# Nanobody substitutions against a Roseovarius DUF6916 protein

The target is a DUF6916 domain-containing protein from Roseovarius.

Target sequence: MKLTAALFEPHVGEDIIVHLDDGTPFPLKLENVNRATGPTAQGPDTDAADCTVFSLGLAGPPQPVIKALTYPMTLPGHDPIHLFISPHAQDDDATYYNIAVT

Starting nanobody, numbered sequentially along the chain: QVQLQESGGGLVQAGGSLRLSCAASGNTSSIYFTGWYRQAPGKEREFVASINRGGSTSYADSVKGRFTISRDNAKNTVYLQMNSLKPEDTAVYYCAVLVVLSGSRRLYDTYWGQGTQVTVSS

This is the structural model for those sequences.
């Protein structure tokens, strides 16, 4: 299945469940979907259905911090997809993660 | 605290059906997510199916079309209907719940049942 930004955008504000290596469900809130603005960003160069280059910003509990790996992940009402996720920032309230889709 | 009890496992012929139950007790009002997982000998525990508080469901590719997850909120019980069973479905099946302790502080706990054995003979 080809992943698009449009698949994720309706779920901003909802949790994605990451299934850890031991099966443990780990909730991450989808905070934003950032569409690529590469060399063709001088105007509309991709309709919503075709944008396949984007990133996801997610927030999880401050602890534990999950390792940068590919995990199965469940969007509400969708079957699991496999995405590489990495932590990139932390504060007292959350650890923040990024998923880059290319 | 939440306690989970799985039931409904057993021995069944290939092509047969079983219905698993995951009954929750204790402080169940904060259950946010319930999932079924399975572990075959020598393998990692894997996701099977889930249902969230809003009723949205998800299935692993290996079980989609054969398994159905459902919930009875009055009984605090989640069910896994398993149809068209294959020998490859043989495993210990676990239910797990995520419980929200504090939404504003992103605090949660995971609770697991002790598991129920499903054996599918050829």
């Amino acid at each position: 299945m080809k992943l698009t930004a449009a698949l994720f955008e309706p779920h901003v504000g909802e949790d994605i469940i990451v299934h850890l290596d031991d099966g443990t469900p780990f909730p991450l809130k989808l905070e934003n979907v950032n569409r690529a603005t590469g060399p063709t960003a001088q105007g509309p160069d991709t309709d919503a259905a075709d944008c396949t280059v984007f990133s996801l910003g997610l927030a999880g509990p401050p602890q534990p911090v999950i390792k940068a790996l590919t995990y199965p992940m469940t969007l509400p009402g969708h079957d699991p997809i496999h995405l590489f996720i990495s932590p990139h920032a932390q504060d007292d309230d959350a650890t923040y993660y990024n998923i880059a889709v290319t | 605290q939440v306690q989970l009890q799985e039931s409904g496992g057993g021995l069944v012929q290939a092509g047969g059906s079983l219905r698993l139950s995951c009954a929750a007790s204790g402080n169940t009002s904060s259950i946010y997510f319930t999932g079924w997982y399975r572990q075959a000998p020598g393998k990692e525990r894997e996701f099977v199916a889930s249902i969230n508080r809003g009723g949205s469901t998800s299935y692993a590719d290996s079980v989609k079309g054969r398994f159905t997850i459902s919930r009875d909120n009055a009984k605090n019980t989640v069910y896994l209907q398993m149809n068209s069973l294959k020998p490859e479905d043989t495993a210990v099946y676990y239910c797990a719940v995520l419980v929200v302790l504090s939404g504003s502080r992103r605090l949660y706990d995971t609770y697991w049942g002790q598991g129920t054995q499903v054996t599918v003979s050829s």

All structures and outcomes here are computed: each verdict rests on a score for a predicted interface, with no assay behind it.

## G103R/R105G

The starting nanobody is the first template. In its CDR3, G103 has no stable contact with the target, and R105 only grazes target P62 and D93. Predicted affinity is essentially unchanged, so the template stays. Neither new residue makes a lasting contact, which suggests that these positions contribute little in this background.

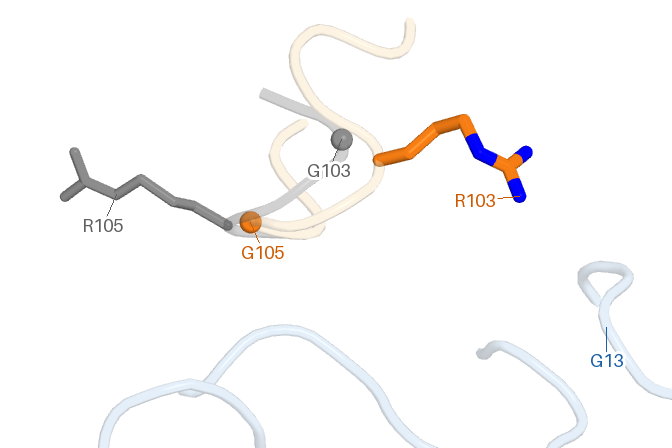
G103R/R105G with target G13, showing old side chains in gray, new ones in orange and the target in blue. Here and below, any dashes link polar atoms that lie close in one sampled model; the discussion ignores those that don't recur across predictions.

## F33I/R106I

F33 in CDR1 rests on target I17 and P25. R106 in CDR3 forms a salt bridge with target E31 and lies against G60 and P61, close to the like-charged K29. Predicted affinity decreases sharply, and the design is dropped. The nanobody can no longer be placed reliably. Isoleucine may be too short at either site, but the two effects cannot be separated.

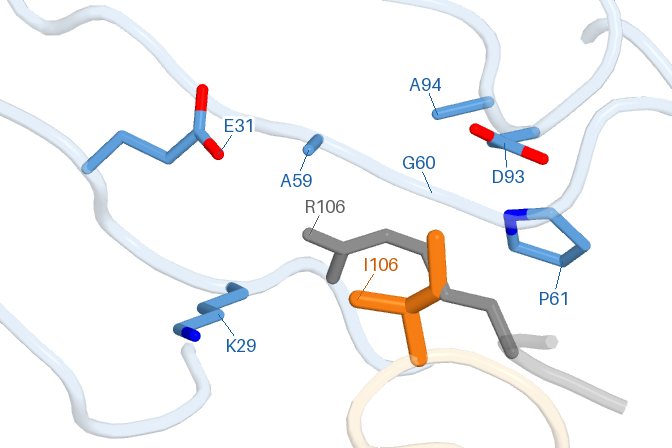
R106I with target K29, E31, G60 and P61.

## S58R

S58 in CDR2 hydrogen-bonds to the backbone of target H78. With arginine here, the design is far inferior by the score, and serine stays. No dependable pose emerges, so the reason is a guess: a long, charged side chain may not fit this close to the target loop.

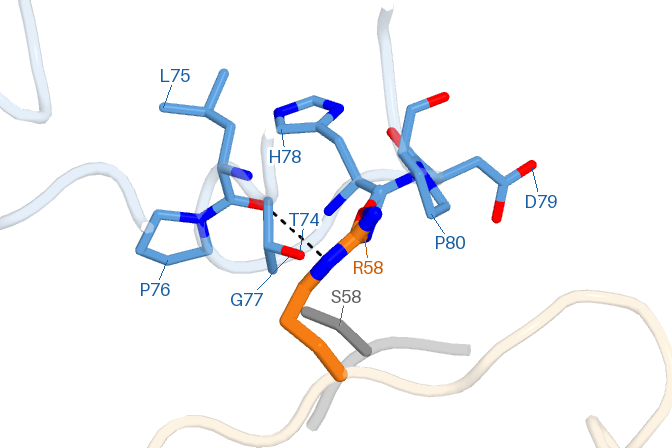
S58R with the target segment from T74 to P80.

## R106Y

This design changes only binder R106, which pairs with target E31, touches G60 and P61, and sits near K29. Predicted affinity increases, and R106Y enters the template. The tyrosine hydrogen-bonds to target E31 and packs against K29, A59, G60 and A94, while binder L107 gains contact with target P61. The gain probably comes from keeping a polar link to E31 while trading the repulsion from K29 for ring packing.

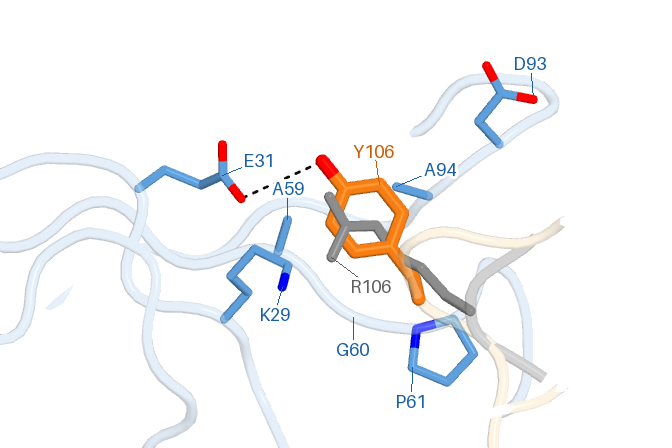
R106Y with target K29, E31, A59, G60 and A94.

## L107I

Binder L107 in CDR3 now leans on target P61. The predicted effect of isoleucine is negative, so leucine is kept. I107 hardly reaches the proline, although binder F33 picks up contact with target P25. Branching nearer the backbone may hold the side chain back from the proline ring.

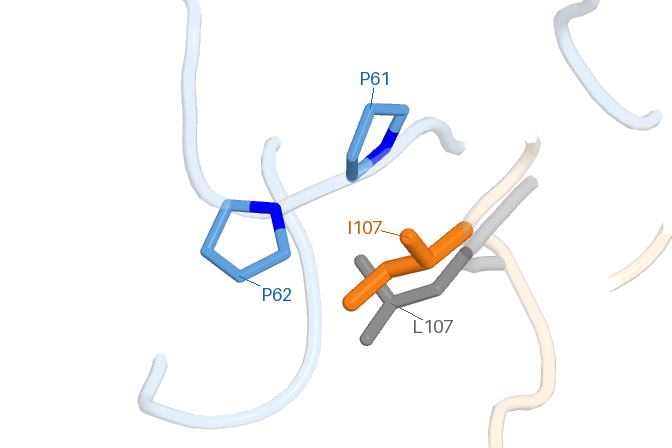
L107I with target P61 and P62.

## N52D

N52 in CDR2 makes only glancing contact with target P76. The design scores about level with the template and is not adopted. Aspartate stays just as peripheral, which may explain why its charge is tolerated. The hydrogen bond from binder Y106 to target E31 disappears in this model without an evident cost.

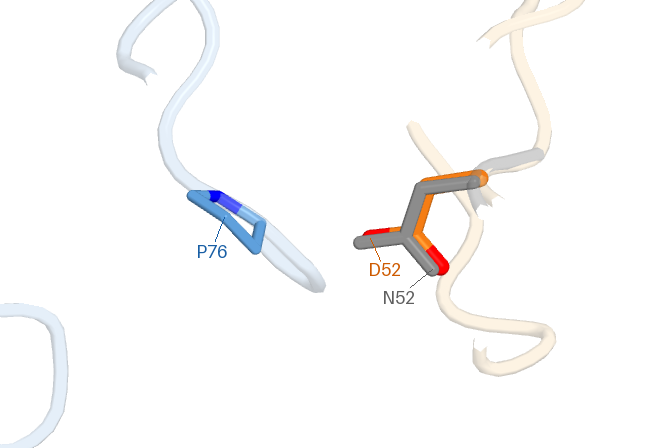
N52D with target P76.

## S58T/Y108M

Binder S58 bonds to the target H78 backbone, while Y108 in CDR3 lies against target F26, P27 and P61. The predicted effect is strongly negative, and the template stands. The pose is too uncertain to read contacts from. An extra methyl group could crowd position 58, or methionine could be a poor substitute for a flat ring among prolines.

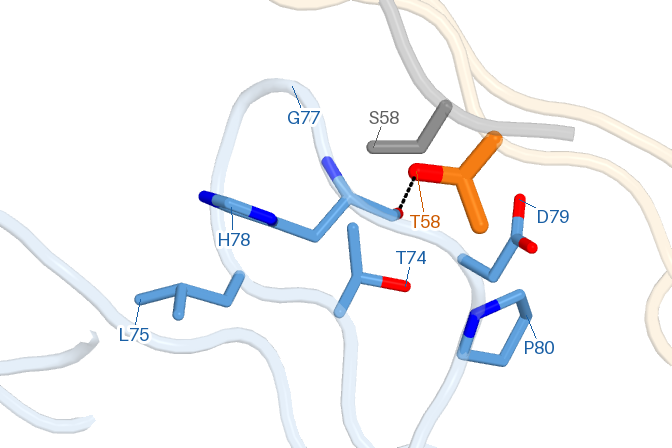
S58T with target T74, G77, H78 and D79.

## Y59R/Y106E

Y59 in CDR2 hydrogen-bonds through its backbone to target D79. Binder Y106 covers target K29, A59, G60 and A94 and bonds to E31. Predicted affinity decreases greatly, and neither substitution is kept.

Binder R59 preserves the backbone bond. E106 packs only against target G60 and lies near the like-charged D15. Binder L107 and Y108 both lose target P61, and Y108 also leaves F26 and bonds to D15. This rearrangement points to the glutamate, though the design does not isolate it.

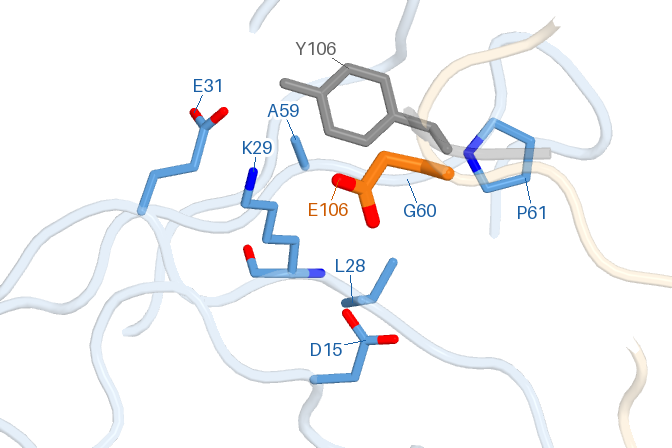
Y106E with target D15, K29, E31 and G60.

## F33Y/S58A

In the template, binder F33 touches target I17, and S58 bonds to the target H78 backbone. The predicted effect is neutral, and the pair is not carried forward. Y33 keeps the I17 contact, A58 merely brushes target T74, H78 and D79, and framework R45 gains a hydrogen bond to the target D22 backbone. The serine's bond thus appears dispensable, unless the other changes compensate for it.

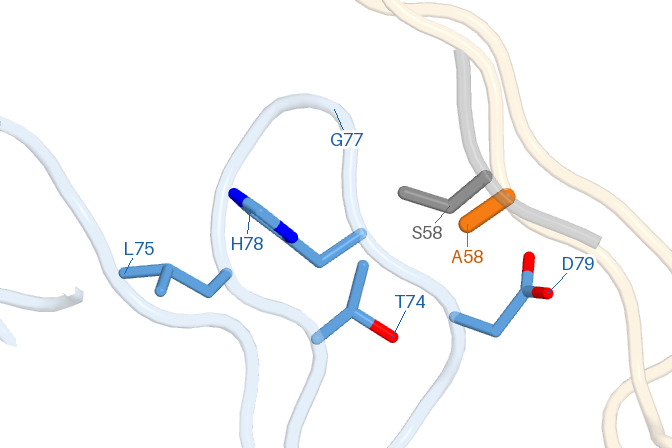
S58A with target T74, H78 and D79.

## F33V/Y108L

Two binder aromatics become aliphatic: F33, on target I17, and Y108, on target F26, P27 and P61. By the score, this design is far inferior and is set aside. The prediction settles on no reliable pose. The smaller side chains plausibly leave hydrophobic surface uncovered, but each one's share of the loss is unknown.

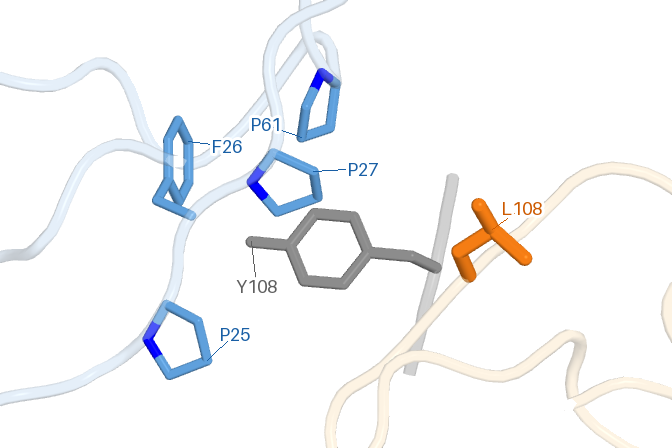
Y108L, with the variant laid onto the template's pose, beside target P25, F26, P27 and P61.

## F33W/T57L

Binder F33 contacts target I17, while T57 in CDR2 skims target G77 and H78. The design is superior by the score and becomes the template, now F33W/T57L/R106Y.

W33 spans target I17, H19 and P25, whereas L57 remains marginal. In the framework, Y37 gains a hydrogen bond to target H19, R45 meets target G23, and F47 meets target T74. Broader coverage by the indole ring is a plausible explanation, but neither substitution is tested alone.

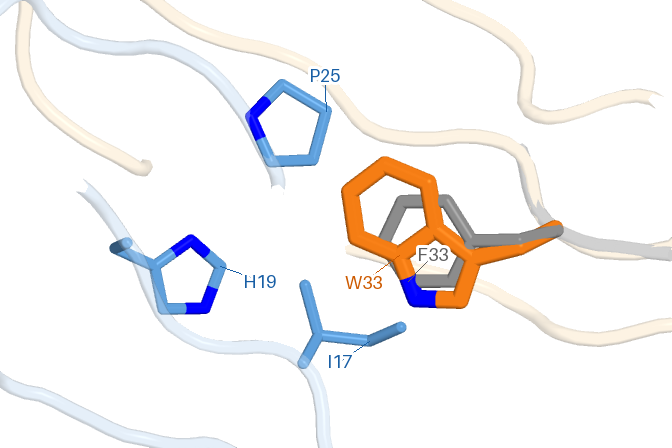
F33W with target I17, H19 and P25.

## Y106K

Binder Y106 lies across target K29, A59, G60 and A94 and hydrogen-bonds to E31. Predicted affinity decreases with lysine, so tyrosine remains. K106 forms a salt bridge with E31 and still touches A59 and A94, but no longer K29 or G60. Binder L107 also loses target P61. The charge pair apparently does not repay the lost packing.

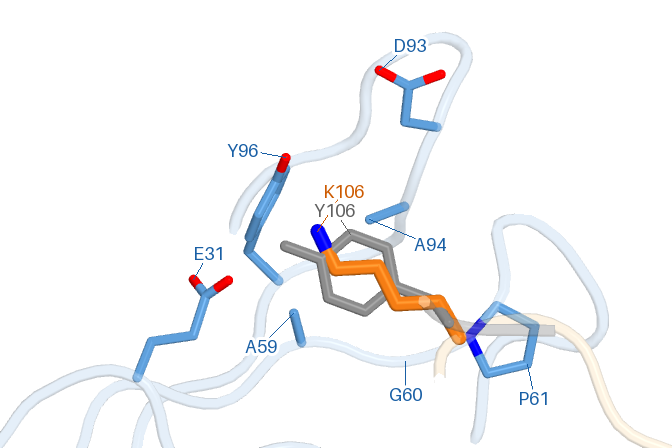
Y106K with target E31, A59 and A94.

## S58G

Binder S58 now touches target T74 as well as bonding to the H78 backbone. Removing its side chain has a large negative predicted effect, and the template is retained. G58 is in only faint contact with target H78 and D79. Framework F47 loses target T74, while binder Y32 gains packing against target D15. Since alanine is tolerated alongside F33Y, added flexibility or the missing beta carbon may matter more than the lost hydrogen bond.

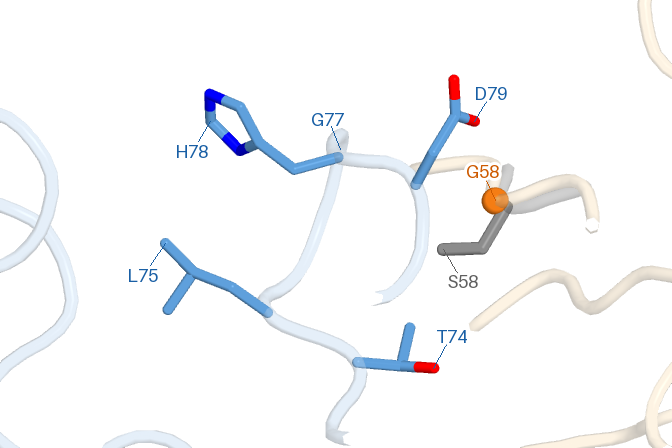
S58G with target T74, H78 and D79.

## T110F

T110 in CDR3 sits on target P25. Predicted affinity decreases steeply with phenylalanine, which is not kept. The ring lies on target T24 instead, and binder W112 gains target G23. Framework Y37, R45 and F47 lose their packing against target P25, G23 and T74, respectively. The added bulk probably pushes the framework face out of position.

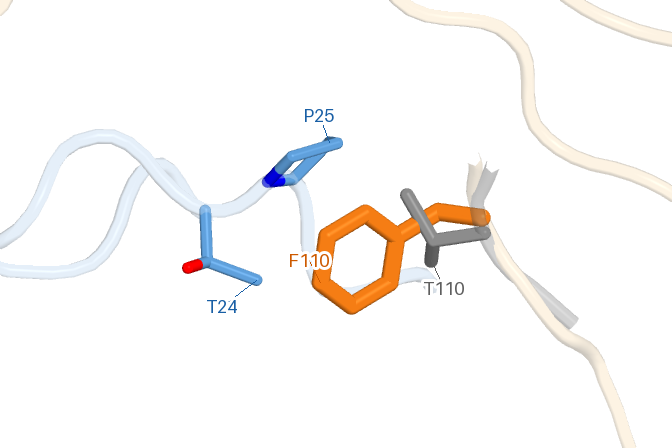
T110F with target T24 and P25.

## Y106G

This substitution removes the binder side chain that contacts target K29, E31, A59, G60 and A94. The result is inferior by the score, and the template stays. Glycine only grazes target P61, although binder R105 gains a hydrogen bond to target Y96. Loss of the ring's packing is the likely cost.

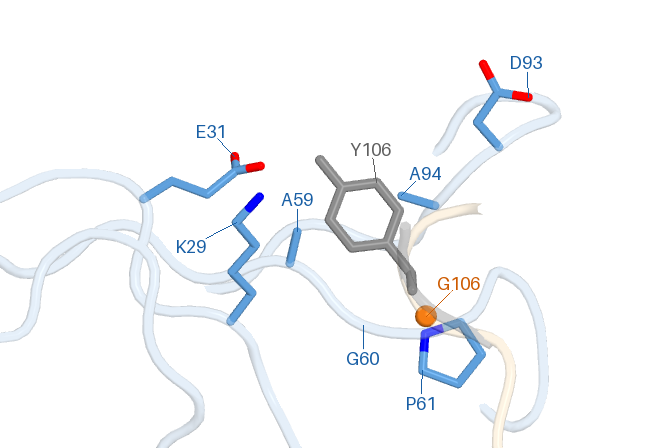
Y106G with target K29, E31, A59, G60 and A94.

## Y32F/Y106W

Y32 in CDR1 hydrogen-bonds to target D15, and binder Y106 bonds to target E31 while covering the patch beside it. The predicted effect is large and negative, so both tyrosines stay.

F32 rests on target P27. W106 packs against target K29, A59, G60, P61 and A94 and bonds to the D93 backbone. Framework Y37 loses target G23 and P25, and R45 also loses G23. Giving up both bonds to acidic side chains may shift the nanobody, but neither substitution can be blamed alone.

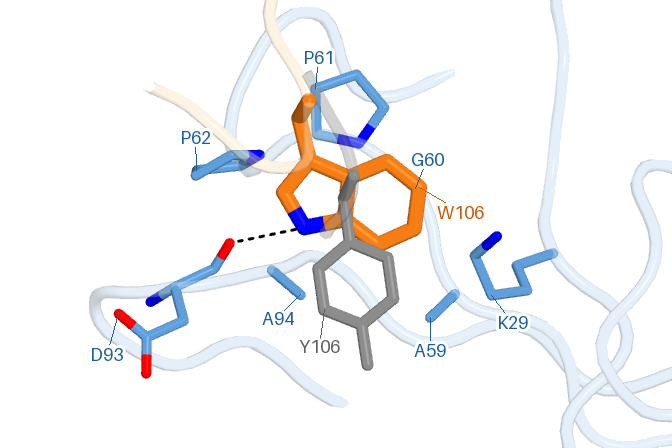
Y106W with target K29, A59, G60, P61, D93 and A94.

## R105E

In the current template, binder R105 forms a salt bridge with target E31. Reversing the charge leaves predicted affinity about where it is, and the template is unchanged. E105 packs against target K29 and forms a salt bridge with it, while lying near the like-charged E31. With opposite charges side by side, the target seems to offer a partner to either residue.

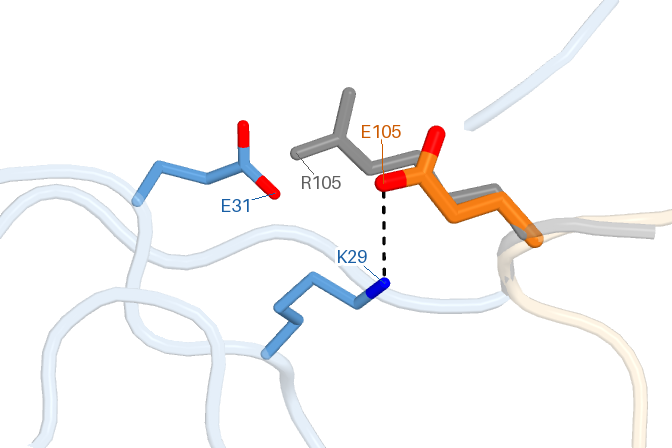
R105E with target K29 and E31.

## Y108L

Here binder Y108, on target F26, P27 and P61, is replaced by itself. Predicted affinity decreases, and tyrosine is retained. Leucine finds no stable contact. Binder Y106 gains target P61, but R45 loses target G23, and F47 and S58 lose target T74. The aromatic ring seems to suit this proline-rich patch and may steady the wider interface.

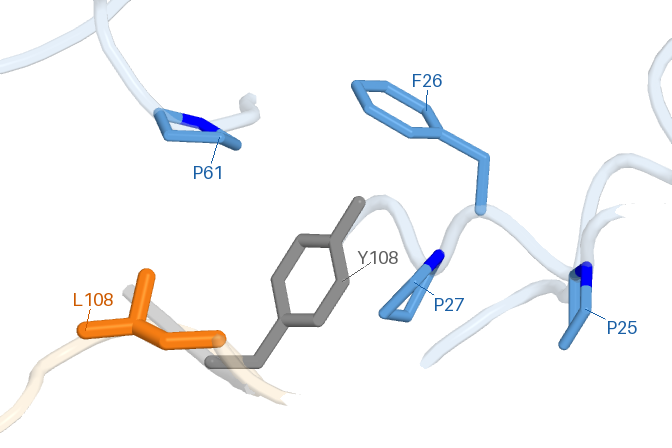
Y108L with target P25, F26, P27 and P61.

## S56N/L107D

S56 in CDR2 touches target P76, and binder L107 touches target P61. The score shows no clear difference, so the template stands. N56 contacts target P76 and G77, while D107 only skirts target P61 and P62. Binder Y106 gains P61, and F47 and S58 lose target T74. Gains may offset losses, but the contacts do not clearly explain why this pair is tolerated when L107I is not.

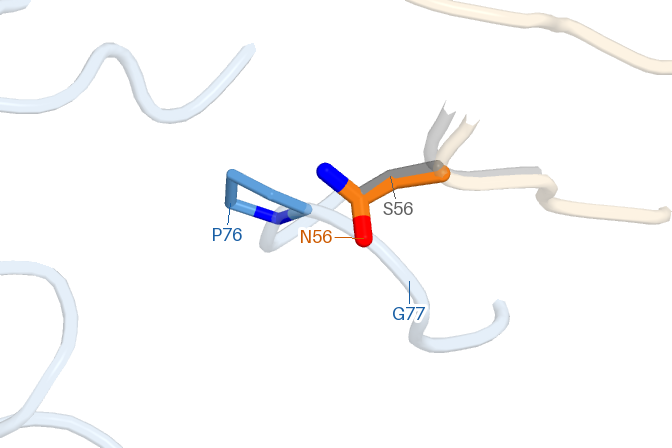
S56N with target P76 and G77.

## F33W/T57L/R106Y

The best design overall carries these three substitutions and is far superior to the starting nanobody by the score. Its interface is predicted with confidence.

Final sequence: QVQLQESGGGLVQAGGSLRLSCAASGNTSSIYWTGWYRQAPGKEREFVASINRGGSLSYADSVKGRFTISRDNAKNTVYLQMNSLKPEDTAVYYCAVLVVLSGSRYLYDTYWGQGTQVTVSS

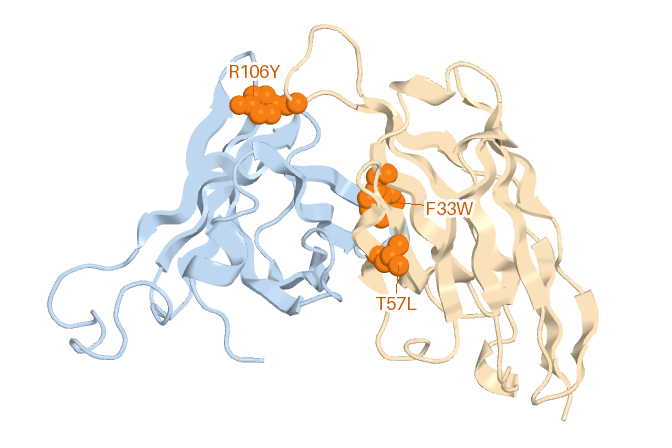
The final complex, with the target in pale blue, the binder in pale orange and the side chains of F33W/T57L/R106Y as orange spheres.

The predictions favor aromatic side chains at binder positions 33, 106 and 108. Tyrosine at 106 combines packing on target K29, A59, G60 and A94 with a hydrogen bond to E31, and outscores arginine, lysine and glycine. Tyrosine at 108 covers target F26, P27 and P61 where leucine does not. Tryptophan at 33 spans target I17, H19 and P25, though its benefit is seen only together with T57L.

Around these rings, the models favor a small residue other than glycine at binder position 58, compact threonine over phenylalanine at 110, and leucine over isoleucine at 107. The best model also retains the bond from binder Y32 to target D15, packing by Y37, F47, L98 and W112 around target H19 and P25, and a salt bridge from binder K64 to target D79. Binder positions 52, 103 and 105 tolerate the charge changes tried.

The predictions argue against bulk at 58 or 110, glycine at 58, and removing the ring at 106 or 108. On the weaker evidence of paired substitutions, they also disfavor small branched residues at 33, an acid at 106 and Y32F/Y106W.